The target is the acyl carrier protein of Nitrosomonas marina.

Target sequence: MSANKVVKGILSEKLGVDRRSIRMESRIGDDLGADSLKYLEIIIALESGLDIRIEDADAEKVVTVRDLLDVVRNEVDLKRQAKAA

Starting antibody Fv, with heavy chain (HC) and light chain (LC) each numbered sequentially: VH: QVQLVQSGAEVKKPGSSVKVSCKASGGTFSDYRIGWVRQAPGQGLEWVGSVNPLFGVPNYARKFQGRVTITADKSSNIAYMELTSLRFEDTAVYYCARQVFGISLSDPSHKYIYVDVWGQGTTVTVSS VL: QSALTQPPSASGSPGQSVTISCTGTYNDGRKLNFVSWYQQHAGKVPKLMIFEDSKRPSGVPDRFSGSKSGNTASLTVSGLQAEDEADYYCSSRAGGPTDVVFGGGTKLTVL

Modelled complex:
């Protein structure tokens, strides 16, 4: 399952928004309605779901869905590279 | 109120494989992983690994890498642990457990992991 | 990659208090993460008693309490009763993102 589908699925579930309305430019707070606690729940769901670690510094820089997807993809790629070594 | 029900006891020969199932009833959510913990006779609890039942992404403790496969079937709400190349020291009770990821806003680390619901255990005996 | 060290045994008389320790063994000065505690009666499945260092799940009596100071977590059982005789395990997240580690366990005997 692609990182894009996982991220959108978790955002839809946690925020109660239609998956089809989530755009790459959507702002997770302002457009999709995440408060600080809900955002942490989204981060934890991604870490748990994908068996990755998202550093607080990286999570704090996220504004849009695209930003979140980029962080997730980077961590998944690093995990894949480590496994292939 | 989630319940985890495991498959029955197994008796296996050295060098063979065992596959234990764990069915979740009463709920399942993307926030939880299904973990596996084993306990050899008279010994403590030992983490084996886990899987996310929604996405099927596993993680294995280093000791078991190469011999264990942990999978999940989302449609049936069943997780599986398969252990290969069985040895006498693999004789143990194998538990599945629901892994919970929590948030604490009162502490700077604010993310933690525990298990809250345990299956009844499956005894695997490896004997010749 | 942490190890959790518990004393192998503890004991107390009915009505007294017993404290079981759980110490993280790191060489690099890292703090012990949030700790959970599990009770296991002989031949039974483990049961969660404490999570997030000090919180009790519903149904766990308040005579079970948890705390953490520095690199050591503690489970205190006050008003000790015969049914408290069991093995007790601490647990915390390990080095990997979803990894868990358990302490070696403490056998609590009620005298």
């Amino acid at each position: 399952m692609s990182a894009n589908k996982v991220v959108k699925g978790i955002l839809s579930e946690k925020l109660g928004v239609d998956r089809r309305s989530i755009r790459m430019e959507s702002r997770i707070g302002d457009d999709l309605g995440a408060d600080s606690l809900k955002y942490l729940e989204i981060i934890i769901a991604l870490e748990s779901g994908l068996d990755i670690r998202i550093e607080d510094a990286d999570a704090e820089k996220v504004v849009t869905v695209r930003d979140l997807l980029d962080v997730v993809r980077n961590e998944v790629d690093l995990k894949r590279q480590a496994k292939a070594a | 109120q989630v319940q985890l029900v495991q498959s029955g006891a197994e008796v296996k020969k050295p060098g063979s494989s065992v596959k234990v199932s764990c069915k979740a009833s009463g709920g399942t959510f993307s926030d939880y992983r299904i973990g596996w913990v084993r306990q050899a006779p008279g010994q403590g609890l030992e983490w084996v690994g886990s899987v996310n039942p929604l996405f099927g992404v596993p993680n294995y403790a280093r000791k078991f890498q190469g011999r264990v496969t942990i999978t999940a079937d989302k449609s049936s709400n069943i997780a599986y642990m398969e252990l290969t190349s069985l040895r006498f020291e693999d004789t143990a009770v194998y538990y599945c457990a629901r892994q919970v990821f929590g948030i604490s806003l009162s502490d700077p680390s604010h993310k933690y992991i525990y298990v809250d619901v345990w299956g009844q255990g499956t005894t695997v005996t490896v004997s010749s | 990659q942490s190890a959790l060290t518990q004393p192998p045994s503890a004991s107390g008389s009915p009505g007294q208090s017993v404290t079981i320790s759980c110490t993280g063994t790191y060489n690099d000065g890292r703090k012990l993460n949030f700790v959970s505690w599990y009770q296991q009666h002989a031949g039974k499945v483990p049961k969660l008693m404490i999570f997030e260092d000090s919180k009790r799940p519903s149904g766990v009596p308040d005579r079970f309490s948890g705390s953490k100071s520095g690199n050591t977590a503690s489970l205190t059982v006050s008003g000790l009763q015969a049914e408290d005789e069991a093995d007790y395990y601490c647990s915390s997240r390990a080095g990997g993102p979803t990894d868990v580690v358990f302490g070696g366990g403490t056998k609590l005997t009620v005298l």

All structures and binding effects here come from computer models and have not been tested by experiment.

## Round 1: HC F101Y, LC A94D

In the starting design, our first reference, HC F101 in CDR-H3 rests against target I44 and S48, while LC A94 in CDR-L3 grazes target R53. Together, HC F101Y and LC A94D are predicted to reduce affinity.

The tyrosine adds a hydrogen bond to target E47, but the aspartate makes no lasting contact and HC R33 stops packing against target S48. A new hydrogen bond does not guarantee a net gain.

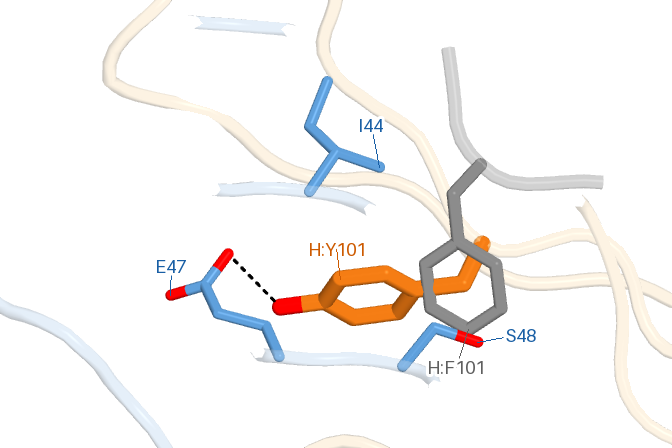
HC F101Y with target I44, E47 and S48; close-ups show old side chains in gray, new ones in orange and target residues in blue. Dashes in these pictures mark polar contacts in a single prediction; the description keeps to bonds found in a majority of the models.

## Round 2: HC Y32F

HC Y32, in CDR-H1, only brushes target S48. It seems that HC Y32F is inconsequential for modeled binding. Phenylalanine keeps the same faint contact, so the hydroxyl probably contributes little. The reference stays.

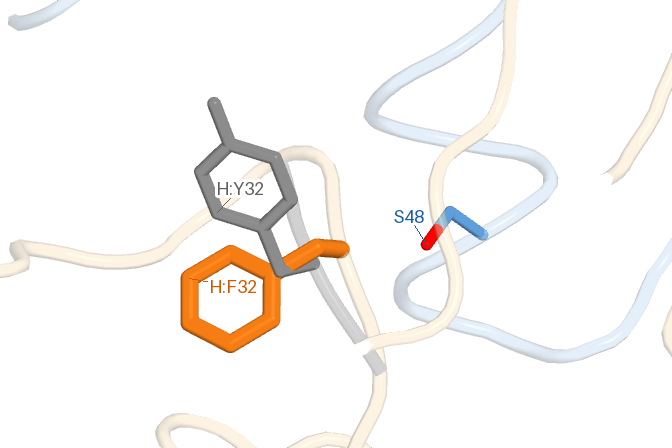
HC Y32F beside target S48.

## Round 3: HC I103F

HC I103, in CDR-H3, lies against L40, E41 and I44 on a target helix. Checked in silico, HC I103F looks like an upgrade and becomes the reference.

Phenylalanine keeps these neighbors and also reaches target L37. Its broad ring probably covers this largely hydrophobic surface more fully.

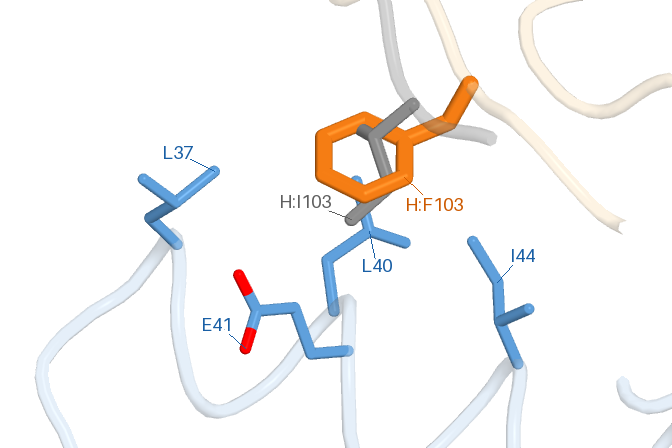
HC I103F with target L37, L40, E41 and I44.

## Round 4: HC F103W, HC L105G

HC F103 now spans target L37, L40, E41 and I44, while HC L105 has no regular partner. Compared with the reference, HC F103W with HC L105G is predicted to weaken binding.

Tryptophan meets the same residues and glycine meets none, so contacts do not explain the loss. The larger ring may fit less well, or glycine may loosen the loop.

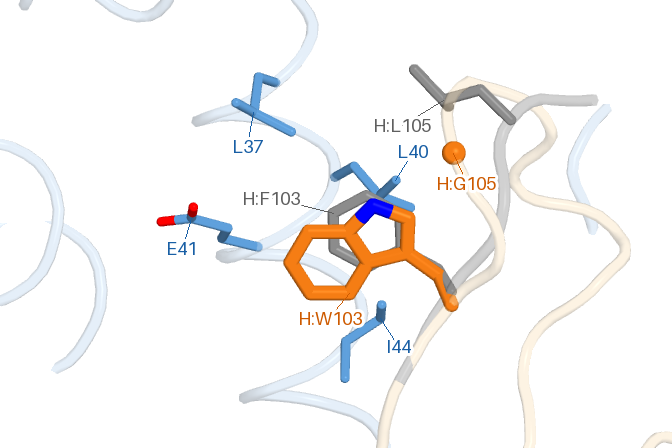
HC F103W and HC L105G with target L37, L40, E41 and I44.

## Round 5: HC F101V, HC F103L

The phenylalanines at HC 101 and 103 together cover the target helix from L37 to S48. Introducing HC F101V and HC F103L appears strongly unfavorable to predicted binding.

The model no longer places the antibody reliably. Both replacements are hydrophobic, which suggests that size and shape also matter, though their effects cannot be separated.

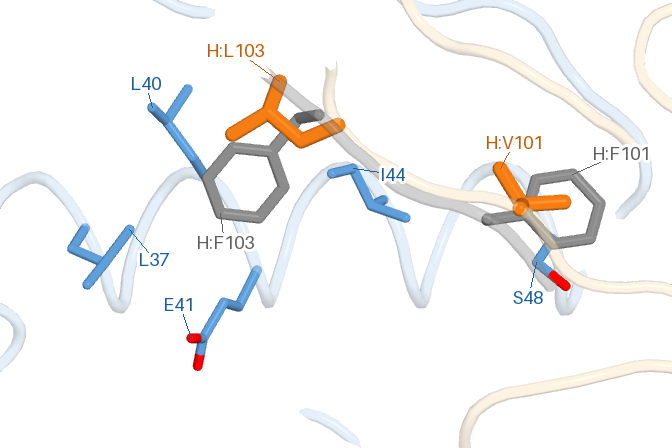
HC F101V and HC F103L with target L37, L40, E41, I44 and S48.

## Round 6: LC G96D, LC T98Y

In CDR-L3, LC G96 skims target R53, and LC T98 hydrogen bonds with target D51. In silico, LC G96D plus LC T98Y looks like a major downgrade.

No dependable binding arrangement emerges. Tyrosine may be too long to reproduce threonine's hydrogen bonding, or aspartate may disturb the loop and repel D51.

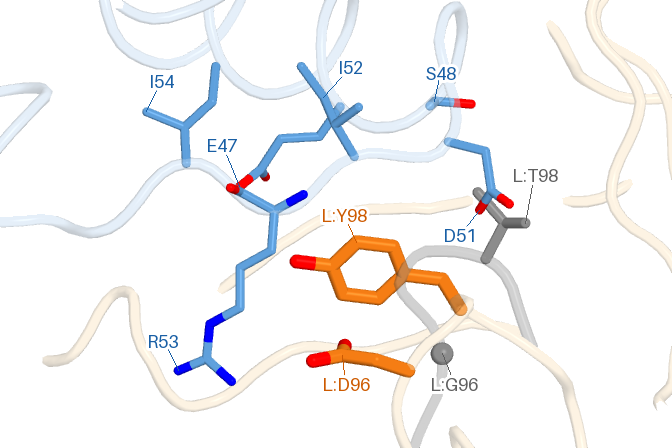
LC G96D and LC T98Y with target residues including D51, I52 and R53.

## Round 7: HC F103V, LC G95W

HC F103 covers the patch around target L40, and LC G95 hydrogen bonds through its backbone to target R53. HC F103V with LC G95W is expected to lower affinity relative to the reference.

Valine keeps the same neighbors, the backbone bond survives, and HC L105 even gains contact with target L37. Touching the same residues need not mean burying as much surface, so valine's small size could be responsible, as could the bulky tryptophan.

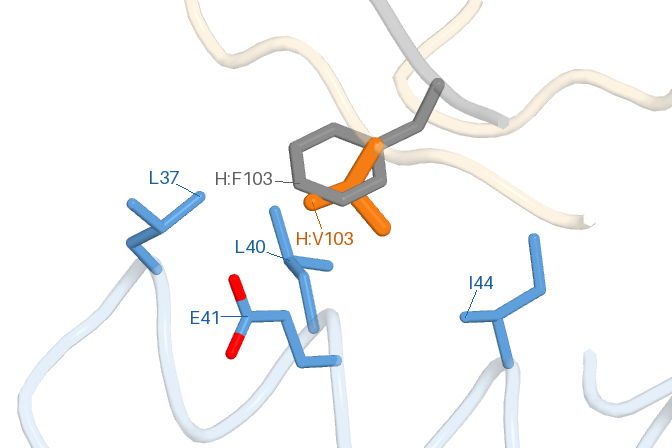
HC F103V with target L37, L40, E41 and I44.

## Round 8: HC unchanged, LC A94Y

LC A94 sits at the edge of the interface, just within reach of target R53. It seems that LC A94Y is unfavorable to computed binding. The tyrosine finds no consistent target partner, so any cost of its bulk may arise within the antibody.

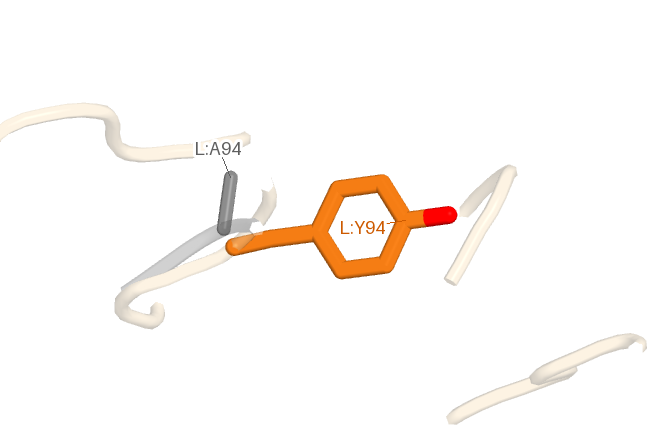
LC A94Y, with no target residue near enough to show.

## Round 9: HC F101N

HC F101 leans on target I44 and S48. Modeled alone, HC F101N looks like a downgrade.

Asparagine keeps S48 but loses I44. HC R33 also stops packing against S48, and HC K111 loses its hydrogen bond to the backbone of target I54. The phenyl ring likely both covers I44 and helps seat neighboring residues.

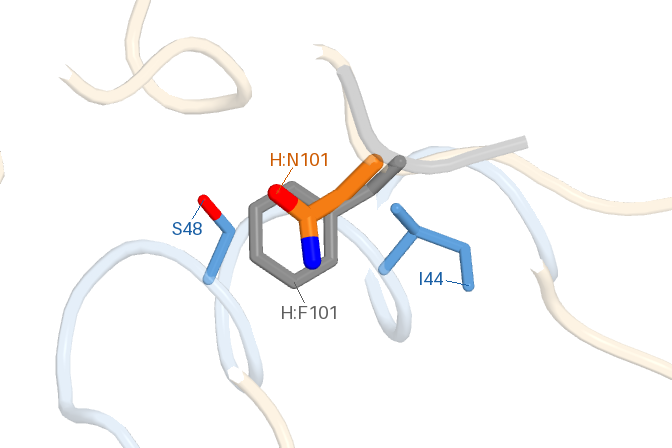
HC F101N with target I44 and S48.

## Round 10: LC A94I

The reference still has alanine at LC 94, grazing target R53. LC A94I is predicted to reduce affinity sharply.

Isoleucine makes no lasting target contact, and the bond from HC K111 to the target I54 backbone disappears. Acidic, aromatic and branched replacements have all appeared in poorer designs, suggesting that CDR-L3 needs a small residue here to hold its shape.

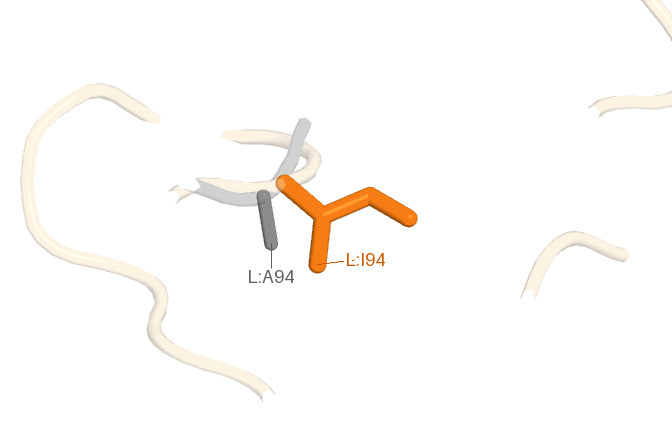
LC A94I, with no target residue near enough to show.

## Round 11: HC S109I, HC K111R

In CDR-H3, HC S109 has no regular partner. HC K111 lies against target I44, forms a salt bridge with E47 and hydrogen bonds to the I54 backbone. HC S109I with HC K111R appears favorable to modeled binding, and both are carried forward.

Isoleucine reaches target L40. Arginine keeps lysine's interactions and adds a salt bridge to target D56, although it also approaches the positively charged target R53. Elsewhere, HC D31 gains target A45 and LC P97 loses R53. Extra hydrophobic burial, arginine's broader charged group or both could explain the gain.

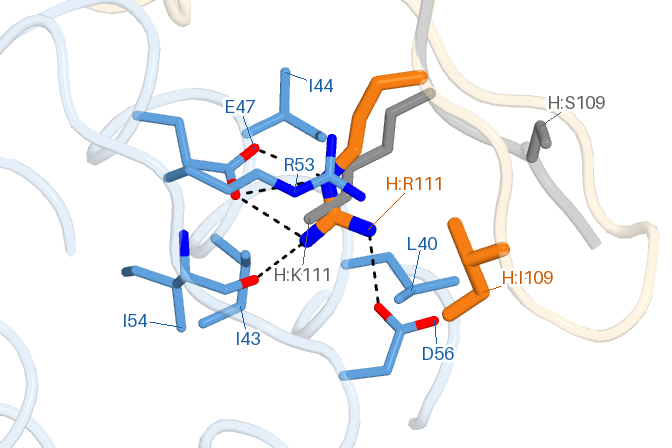
HC S109I and HC K111R with target residues including L40, E47, R53 and D56.

## Round 12: HC R111Y

HC R111 now pairs with target E47 and D56. Tested computationally, HC R111Y looks like a severe downgrade. The complex has no trustworthy geometry, probably because a neutral ring cannot replace those salt bridges.

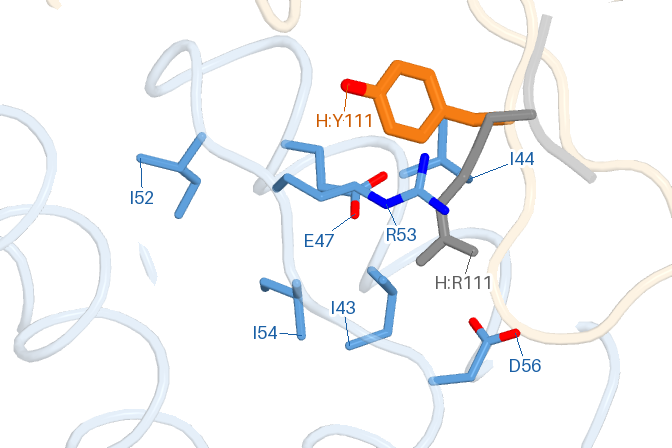
HC R111Y laid onto the earlier design's pose, with target residues including E47, I54 and D56.

## Round 13: HC N52F, LC V100L

HC N52, in CDR-H2, rests against target G49, while LC V100 has no consistent target contact. HC N52F with LC V100L is predicted to enhance affinity, and this design becomes the reference.

Phenylalanine still meets G49, where the absence of a side chain may let a ring lie close to the backbone. Leucine does not engage the target. Meanwhile HC F101 gains packing with target I44 and E47, and the HC I109 backbone hydrogen bonds to target R53. HC R111 loses its E47 packing and I54 bond, and HC D31 leaves target A45. With so much shifting, neither substitution can take sole credit.

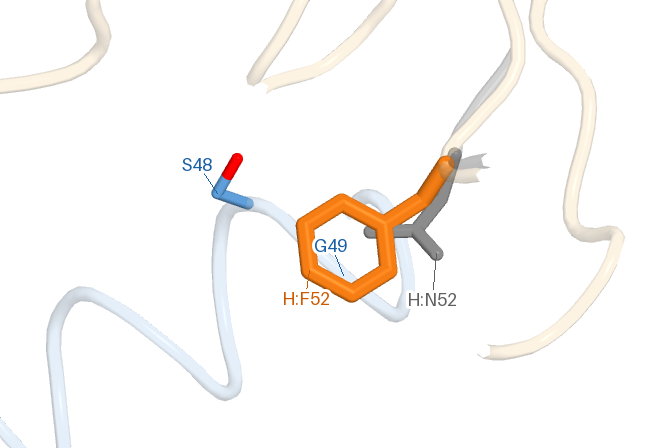
HC N52F with target S48 and G49.

## Round 14: HC D31T

HC D31, in CDR-H1, sits near target E13, another negative charge. It seems that HC D31T is unfavorable to predicted binding.

Threonine only brushes E13, and HC R33 gains a hydrogen bond to the target G49 backbone, so the contacts offer no clear explanation. Aspartate forms a salt bridge with target K14 in the starting design, and some of that attraction may persist.

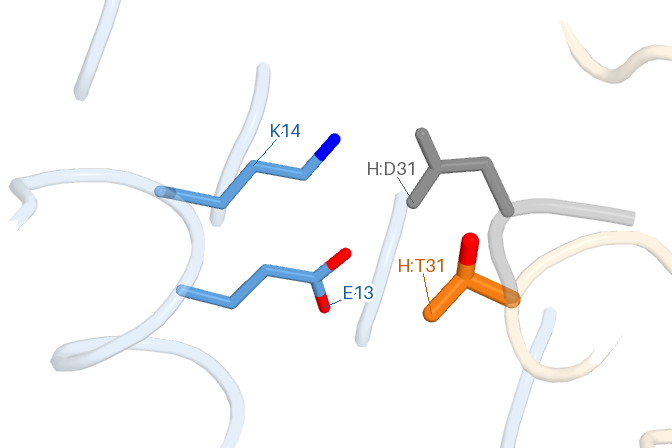
HC D31T with target E13 and K14.

## Round 15: HC F101L, HC R111T

HC F101 covers target I44, E47 and S48, while HC R111 contacts I44 and R53 and pairs with E47. In the models, HC F101L plus HC R111T looks like a large step down.

The antibody's position becomes uncertain. Losing both a ring and a positive charge plausibly undermines the hold around I44 and E47.

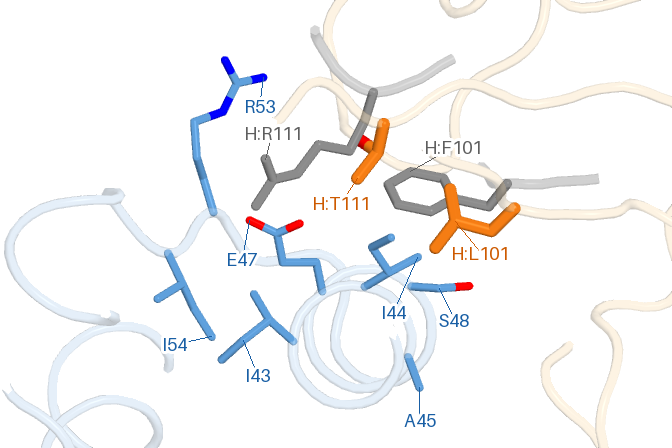
HC F101L and HC R111T with target residues including I44, E47, S48 and R53.

## Round 16: HC F55L

HC F55, in CDR-H2, nestles among target M1, V6, I10 and G49. HC F55L is predicted to reduce affinity.

Leucine trades I10 for target L50. HC R33 gains a bond to the G49 backbone and HC R111 a salt bridge with target D56, but these apparently do not compensate. The larger ring probably fills this hydrophobic site better.

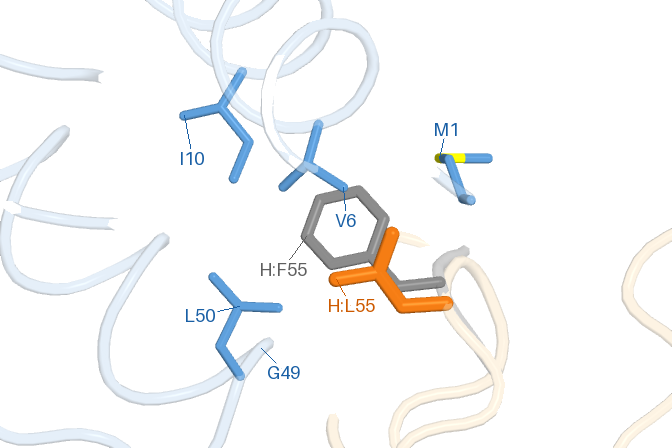
HC F55L with target M1, V6, I10, G49 and L50.

## Round 17: HC R111E

In the reference, HC R111 pairs with target E47 but also lies near target R53. HC R111E appears highly unfavorable to computed binding.

No reliable complex forms in the model. Glutamate might attract R53, but it would face E47 and nearby D56. As the tyrosine and threonine designs also suggest, this position seems to need a positive charge.

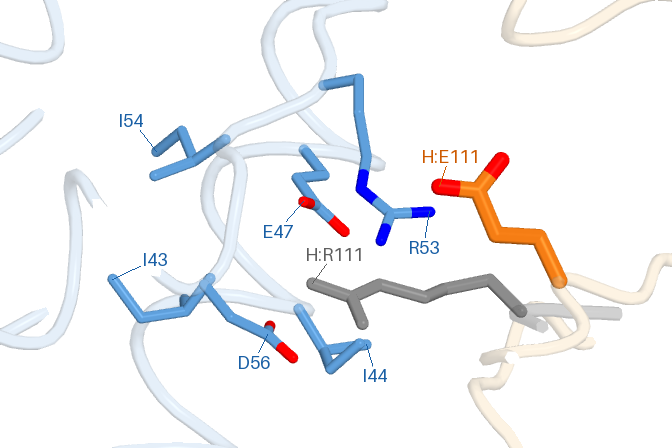
HC R111E laid onto the earlier design's pose, with target residues including E47, R53 and D56.

## Round 18: HC H110S, LC F34A

Neither HC H110 in CDR-H3 nor LC F34 in CDR-L1 consistently touches the target in the reference. Checked in silico, HC H110S with LC F34A looks like a wash. The smaller residues do not engage it either, which fits a peripheral role. The reference stays.

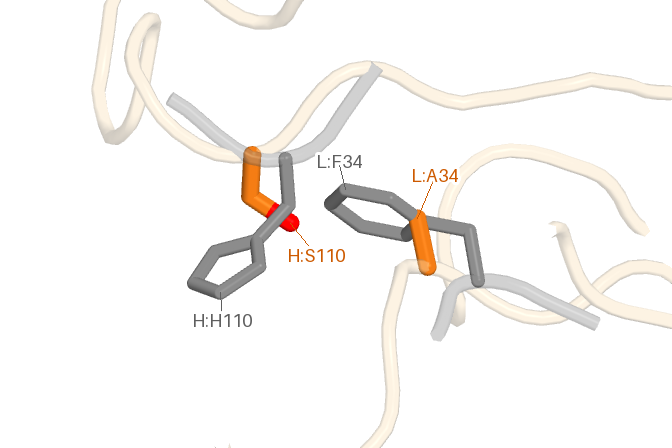
HC H110S and LC F34A, with no target residue near enough to show.

## What the predictions favor

The best design comes from round 13 and carries HC N52F, I103F, S109I and K111R with LC V100L. It is predicted to bind far better than the start, with a confidently modeled interface.

Final sequence: VH: QVQLVQSGAEVKKPGSSVKVSCKASGGTFSDYRIGWVRQAPGQGLEWVGSVFPLFGVPNYARKFQGRVTITADKSSNIAYMELTSLRFEDTAVYYCARQVFGFSLSDPIHRYIYVDVWGQGTTVTVSS VL: QSALTQPPSASGSPGQSVTISCTGTYNDGRKLNFVSWYQQHAGKVPKLMIFEDSKRPSGVPDRFSGSKSGNTASLTVSGLQAEDEADYYCSSRAGGPTDLVFGGGTKLTVL

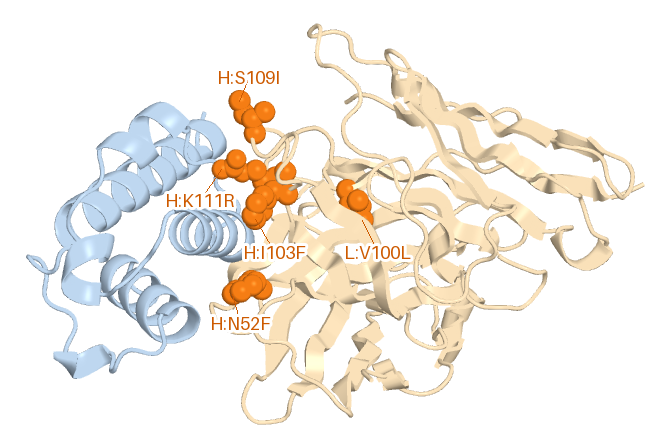
The final complex, with the target in pale blue, the antibody in pale orange and side chains that differ from the start as orange spheres.

The predictions favor phenylalanines over the target's hydrophobic surfaces: HC F103 across L37, L40 and I44, HC F101 against I44 and S48, and HC F55 among M1, V6 and I10. They also favor a long, positive side chain at HC 111, facing target E47. HC F52, HC I109 and LC L100 belong to improved designs, but none is tested alone.

Along the target loop from D51 to R53, the models support keeping CDR-L3 compact, with alanine at LC 94 and LC T98 hydrogen bonding to D51. They argue against shrinking the key phenylalanines, neutralizing or reversing the charge at HC 111, enlarging LC 94, or replacing HC D31 merely because a like charge lies nearby.